# Mutating a nanobody against an ArsR family regulator

The target was a DNA-binding transcriptional regulator of the ArsR family, from Asanoa.

Target sequence: MTTMPQPSREQLDISRVLEALSNPIRQRVVAQLAATTDFRFTCGELLPDLPKSTATHHWRMLRDSGVVGVQRNGREFRAALRRDDLDARFPGLLDAVLTAVVPAHTELS

Starting nanobody, numbered sequentially along the chain: QVQLVESGGALVQPGGSLRLSCAASGFTISMATLRWYRQAPGKEREWVAGMVSSTGFTSYEDSVKGRFTISRDDARNTVYLQMNSLKPEDTAVYYCNVELGGNYWGQGTQVTVSS

This is the structural model for those sequences.
Amino acid sequence: MTTMPQPSREQLDISRVLEALSNPIRQRVVAQLAATTDFRFTCGELLPDLPKSTATHHWRMLRDSGVVGVQRNGREFRAALRRDDLDARFPGLLDAVLTAVVPAHTELS
Amino acid sequence: QVQLVESGGALVQPGGSLRLSCAASGFTISMATLRWYRQAPGKEREWVAGMVSSTGFTSYEDSVKGRFTISRDDARNTVYLQMNSLKPEDTAVYYCNVELGGNYWGQGTQVTVSS
Repeated sequence: MTTMPQPSREQLDISRVLEALSNPIRQRVVAQLAATTDFRFTCGELLPDLPKSTATHHWRMLRDSGVVGVQRNGREFRAALRRDDLDARFPGLLDAVLTAVVPAHTELS
Repeated sequence: QVQLVESGGALVQPGGSLRLSCAASGFTISMATLRWYRQAPGKEREWVAGMVSSTGFTSYEDSVKGRFTISRDDARNTVYLQMNSLKPEDTAVYYCNVELGGNYWGQGTQVTVSS
């Protein structure tokens, strides 16, 4: 199992994190991942109805910002929320997002 | 001082049902991320179910989908796991996990499914 390139905890940037969390699709992904702490979900399971290029864009935004980590196992890619890193660098940020801005969106565009 | 106290674990026959409870004190669960884990003898602890309270968003391990339901009662500040159609492989110690600003664990409750 191989972790895809991601910023270190110290490299996390608030502007990049907020940009990653600004989109309803990415907010829904984050809410799903918050329900677990493991690399339980494949990337395909989390965004099953999007064109491949659109899904790739969203995963790049989430991974490059450091909001999620992605592990490759063979042909599968699995995601996990980097909650410990986000909480260490930006205490309260993820919790506020999960309680305030994510709940209304169940629709994919 | 945050406390999580699990209860409801028992010995049941295959096909039976149980409801586990996790009573929380020292913080409010209505804004937290709620999870259940289990650990069978000689195995690693595994995630079973989770809920993001603010959205109602739930997710389940494949082996329990359709059989287990995570829920909460905000008035009682309590998390539940309804377990139906129990199988011998569900035998484990079940742990409550709650996260908001910190990550908290209960002591566990034993579920045994046996004839």

All structures and binding outcomes described here were estimated by computation, and none has been measured.

Round 1. With T33I, the binder was predicted to bind less tightly than the starting design, which remained the baseline. The mutation replaced a CDR1 hydroxyl with hydrocarbon and lengthened the side chain. Neither design could be placed reliably on the target, so no particular contact explained the loss.

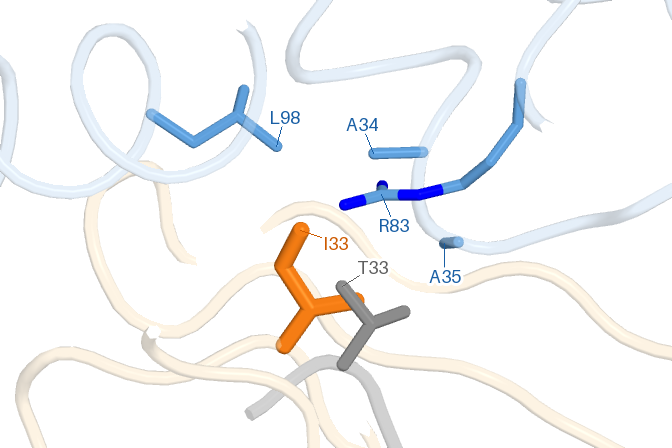
T33I is shown with target A34, A35, R83 and L98, with the old side chain gray, the new one orange and target residues blue. The close-ups each come from a single predicted structure, whose polar contacts are dashed; some don't hold up in repeat predictions, and the text doesn't count them.

Round 2. R35W appeared detrimental to predicted binding and was dropped. A flexible, positively charged CDR1 side chain became a bulky aromatic one, but neither version had a dependable pose from which to read contacts.

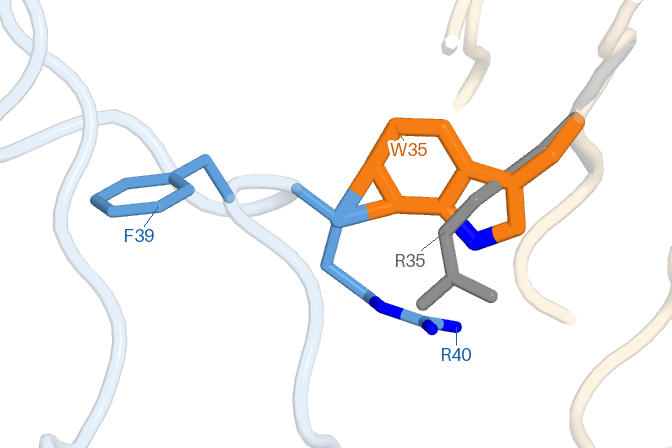
R35W is shown with target F39 and R40, with the old binder laid onto the new pose.

Round 3. When S54L+L100K was made, the predicted affinity slipped, and the baseline stood. CDR2 gained a hydrophobic side chain while CDR3 traded one for a positive charge. The placement stayed uncertain, and the two effects could not be separated.

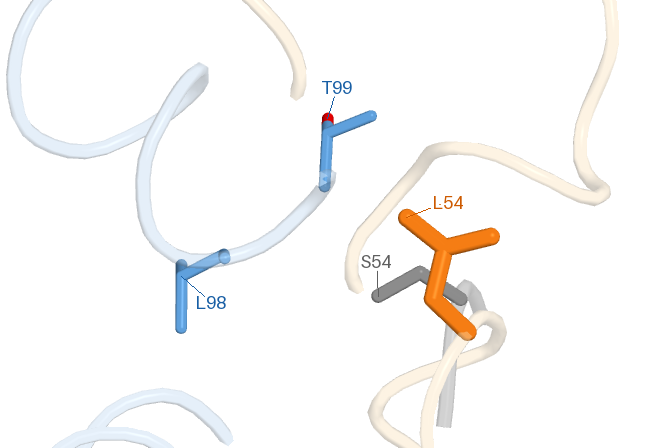
S54L is shown with target L98 and T99.

Round 4. With S54H+E99D, the binder was expected to hold the target less tightly, so neither mutation was kept. The first put an imidazole ring in CDR2, and the second shortened a CDR3 acid while preserving its charge. There were no trustworthy contacts to implicate either.

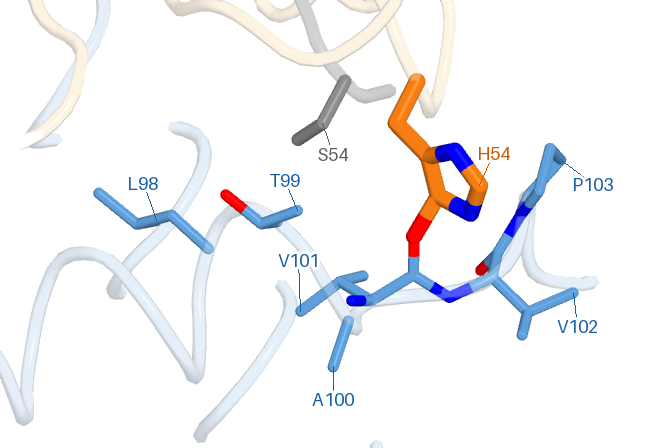
S54H is shown with target residues L98 through P103.

Round 5. G50S appeared harmful to modelled binding and was set aside. Serine added a small polar side chain in CDR2, where glycine had none. Even this can restrict a backbone or crowd its neighbors, although the unresolved pose left the cause open.

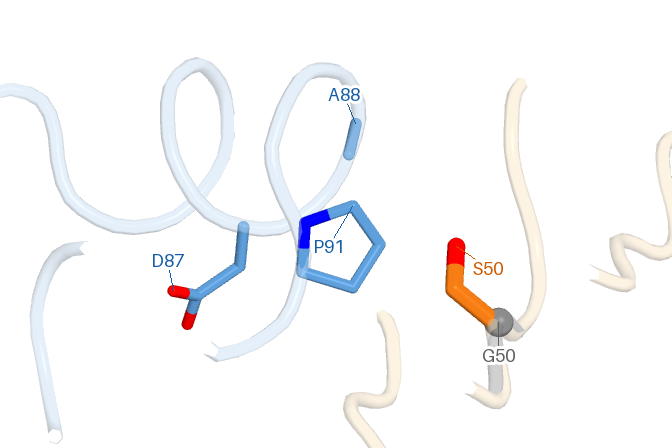
G50S is shown with target D87, A88 and P91, with the old binder laid onto the new pose.

Round 6. When R35N was made, the computed affinity fell, and the baseline was unchanged. Both a small amide and a large aromatic had now fared worse than this CDR1 arginine. Its charge or reach may have mattered, but no reliable contacts showed how.

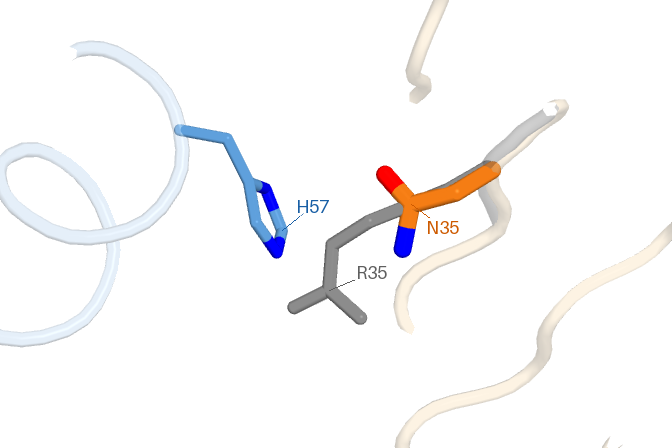
R35N is shown with target H57, with the old binder laid onto the new pose.

Round 7. With S54R+F57L, the binder was predicted to bind more weakly, and the pair was discarded. CDR2 gained a positive charge and lost an aromatic ring, still without a convincing pose. All three replacements of binder S54 had come with a second mutation, so none proved that serine was needed.

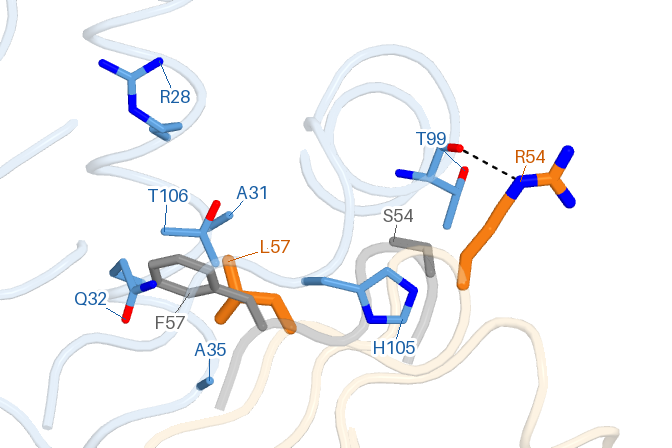
S54R+F57L is shown with target R28, A31, Q32, A35, T99, H105 and T106.

Round 8. N103S appeared inconsequential for predicted binding and was not adopted. One small polar CDR3 residue replaced another, and the binder's position on the target remained undefined.

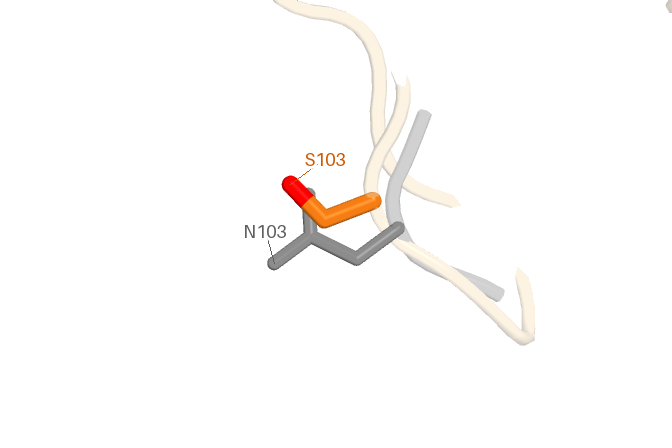
N103S is shown with no target residue close enough to be drawn.

Round 9. When G50E+G101T was made, the modelled affinity declined, leaving the baseline in place. An acid in CDR2 and a branched polar residue in CDR3 each replaced a flexible glycine. With no settled pose, the loss could not be assigned to either.

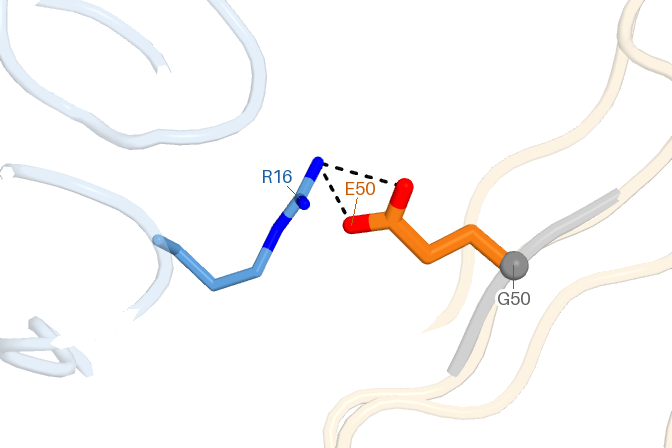
G50E is shown with target R16, with the old binder laid onto the new pose.

Round 10. With G50I, the binder was predicted to bind less tightly, and glycine was retained. Contacts again gave no guidance. However, both polar and hydrophobic replacements had now fared worse alone, suggesting that this CDR2 position needed glycine's small size or backbone freedom.

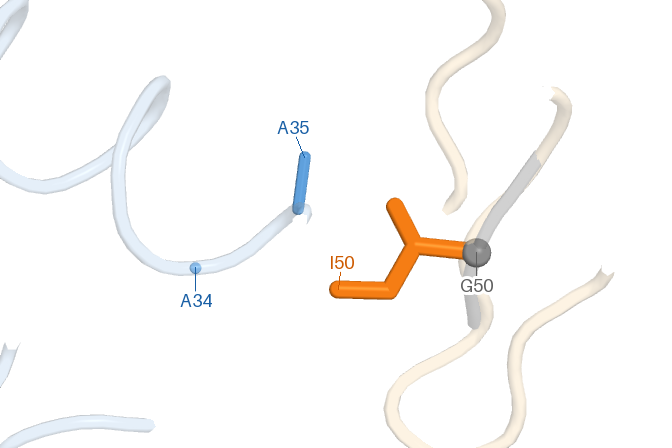
G50I is shown with target A34 and A35, with the old binder laid onto the new pose.

Round 11. V52T+G101L appeared highly beneficial to predicted binding and became the baseline. The binder, previously without a credible pose, now took up a defined one. In CDR2, T52 packed against A31 in a target helix, and in CDR3, L101 packed against target D87. Threonine kept valine's branched shape while adding a hydroxyl, which may have suited a partly exposed site beside a small alanine. Leucine supplied packing surface that glycine lacked and may have stiffened the loop. Neither was tested alone, so the gain belonged to the pair.

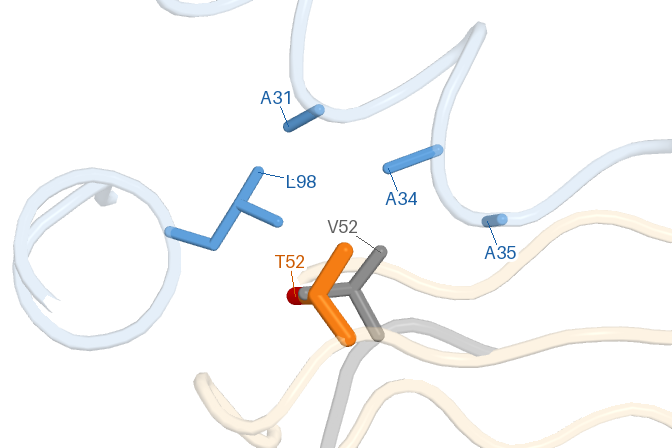
V52T is shown with target A31, A34, A35 and L98.

Round 12. When T33V was made, the predicted affinity dropped sharply, and the mutation was rejected. In the baseline, this CDR1 threonine formed a hydrogen bond with target R83. Valine has nearly the same shape but cannot make that bond, and the variant lost its reliable pose. Together with the earlier isoleucine result, this suggested that the position favored a hydroxyl over pure hydrocarbon.

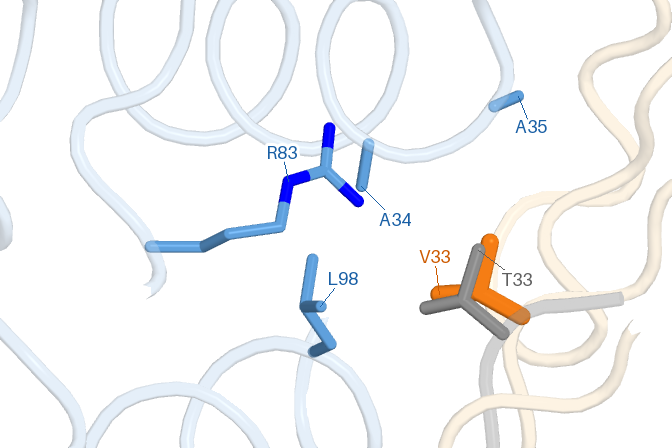
T33V is shown with target A34, A35, R83 and L98.

Round 13. With G50N+G56A, the binder was expected to bind far less tightly, so the baseline stood. The two CDR2 glycines had only grazed the target, G50 at A35 and G56 at P103, and the variant could no longer be placed with confidence. Added side chains may have crowded these close approaches or distorted the loop. That would fit the other replacements of G50, although G56A could also have contributed.

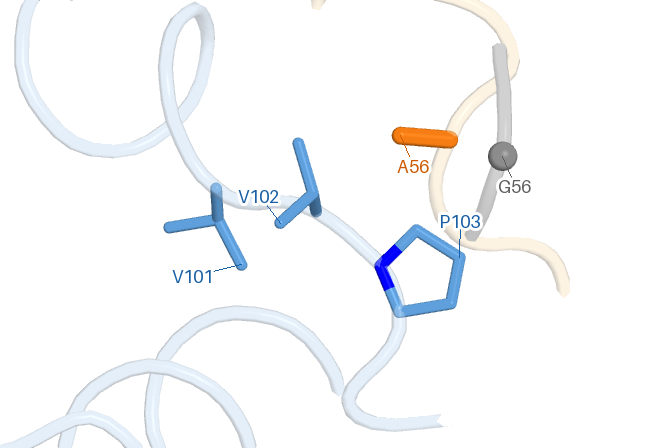
G56A is shown with target V101, V102 and P103, with the variant laid onto the earlier design's pose.

Round 14. E99R appeared strongly beneficial to computed binding and joined V52T+G101L in the baseline. The CDR3 glutamate had formed a salt bridge with target R83 but lay near two like charges, target D84 and D87. Arginine reversed this arrangement, forming salt bridges with both aspartates while still packing against R83, now a like charge. Pairing with the two acids probably outweighed that repulsion.

Other contacts shifted too. Binder T33 lost its hydrogen bond to R83 and packed against target A34, so that bond was evidently dispensable in this setting. Binder R35 lost a hydrogen bond to the A34 backbone but also escaped its unfavorable closeness to R83. Both R35 and the binder's framework W47 gained packing against target A35.

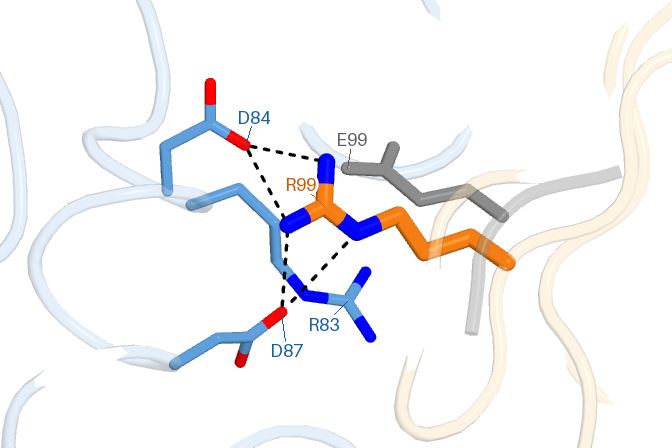
E99R is shown with target R83, D84 and D87.

Round 15. When F57Y+S59Y was made, the modelled affinity fell steeply, and both mutations were dropped. In CDR2, F57 had packed against target R28, A31, Q32 and P103, while S59 lightly brushed target A35, T36, F41 and L108. The variant had no dependable pose. A hydroxyl on the closely packed ring at 57, or a much larger side chain at 59, may have fitted poorly, but the round could not distinguish these causes.

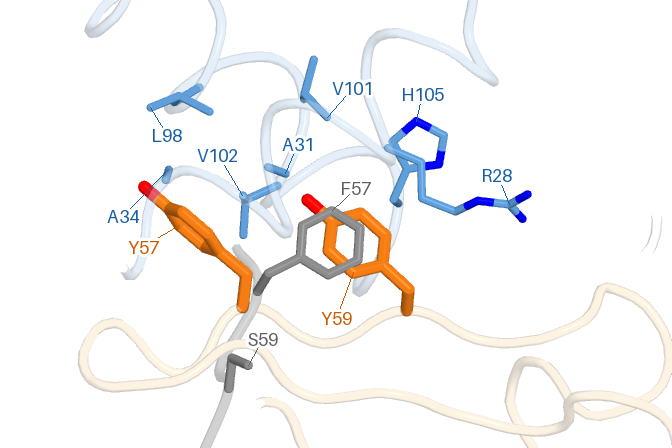
F57Y+S59Y is shown with target R28, A31, A34, L98, V101, V102 and H105.

Round 16. With S59A, the binder was predicted to bind about as tightly, and the baseline was kept. Alanine packed against target F41 in place of serine's glancing contacts. Binder T33 regained its hydrogen bond to target R83, and binder T52 and S54 formed hydrogen bonds to the backbones of target A31 and L98, respectively. Meanwhile, binder Y37 lost its hydrogen bond and packing with target T37, and F57 lost its packing on target R28. These changes may have offset one another, and the serine hydroxyl seemed unnecessary.

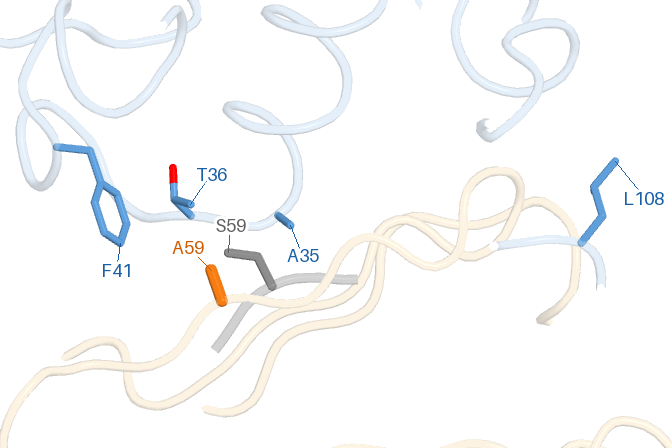
S59A is shown with target A35, T36, F41 and L108.

The best design carried V52T+E99R+G101L. It was predicted to bind far better than the starting nanobody, with a moderately confident interface.

Final sequence: QVQLVESGGALVQPGGSLRLSCAASGFTISMATLRWYRQAPGKEREWVAGMTSSTGFTSYEDSVKGRFTISRDDARNTVYLQMNSLKPEDTAVYYCNVRLLGNYWGQGTQVTVSS

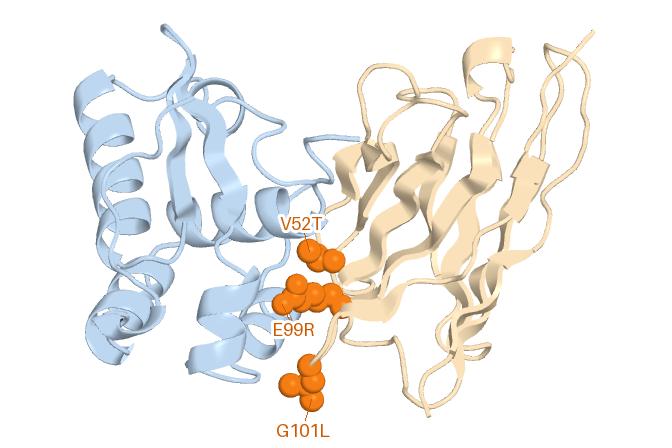
The whole final complex is shown with the target pale blue, the binder pale orange and the side chains that differ from the start as orange spheres.

For this target, the predictions favored a long, positively charged side chain at binder position 99, reaching target D84 and D87. They also favored T52 and L101 as a pair. In the final model, T52 packed on target A31, while binder L100 packed on target D95 and the L101 backbone formed a hydrogen bond to the same aspartate.

The modelled interface also relied on the target stretch from R28 to F41. The ring of binder F57 covered target R28, A31 and Q32, along with P103. Binder T33 packed on target A34, and binder R35 packed on target A35 and bonded to the T36 backbone. From the framework, W47 bonded to the A35 backbone and packed on A35, T36, T37, R40 and F41, Y37 bonded to target T37, and E61 and D62 formed salt bridges with target R40. Binder M31 packed on target T99. Neither M31 nor these framework residues were mutated, so their importance was inferred from contacts alone.

Overall, the predictions favored keeping threonine at binder position 33, arginine at 35, glycine at 50 and a small residue at 59, with weaker evidence for G56 and F57, which were changed only in pairs. They argued against pure hydrocarbon at 33, added bulk at 50, tyrosines at both 57 and 59, and an acid at 99 facing the target's two aspartates.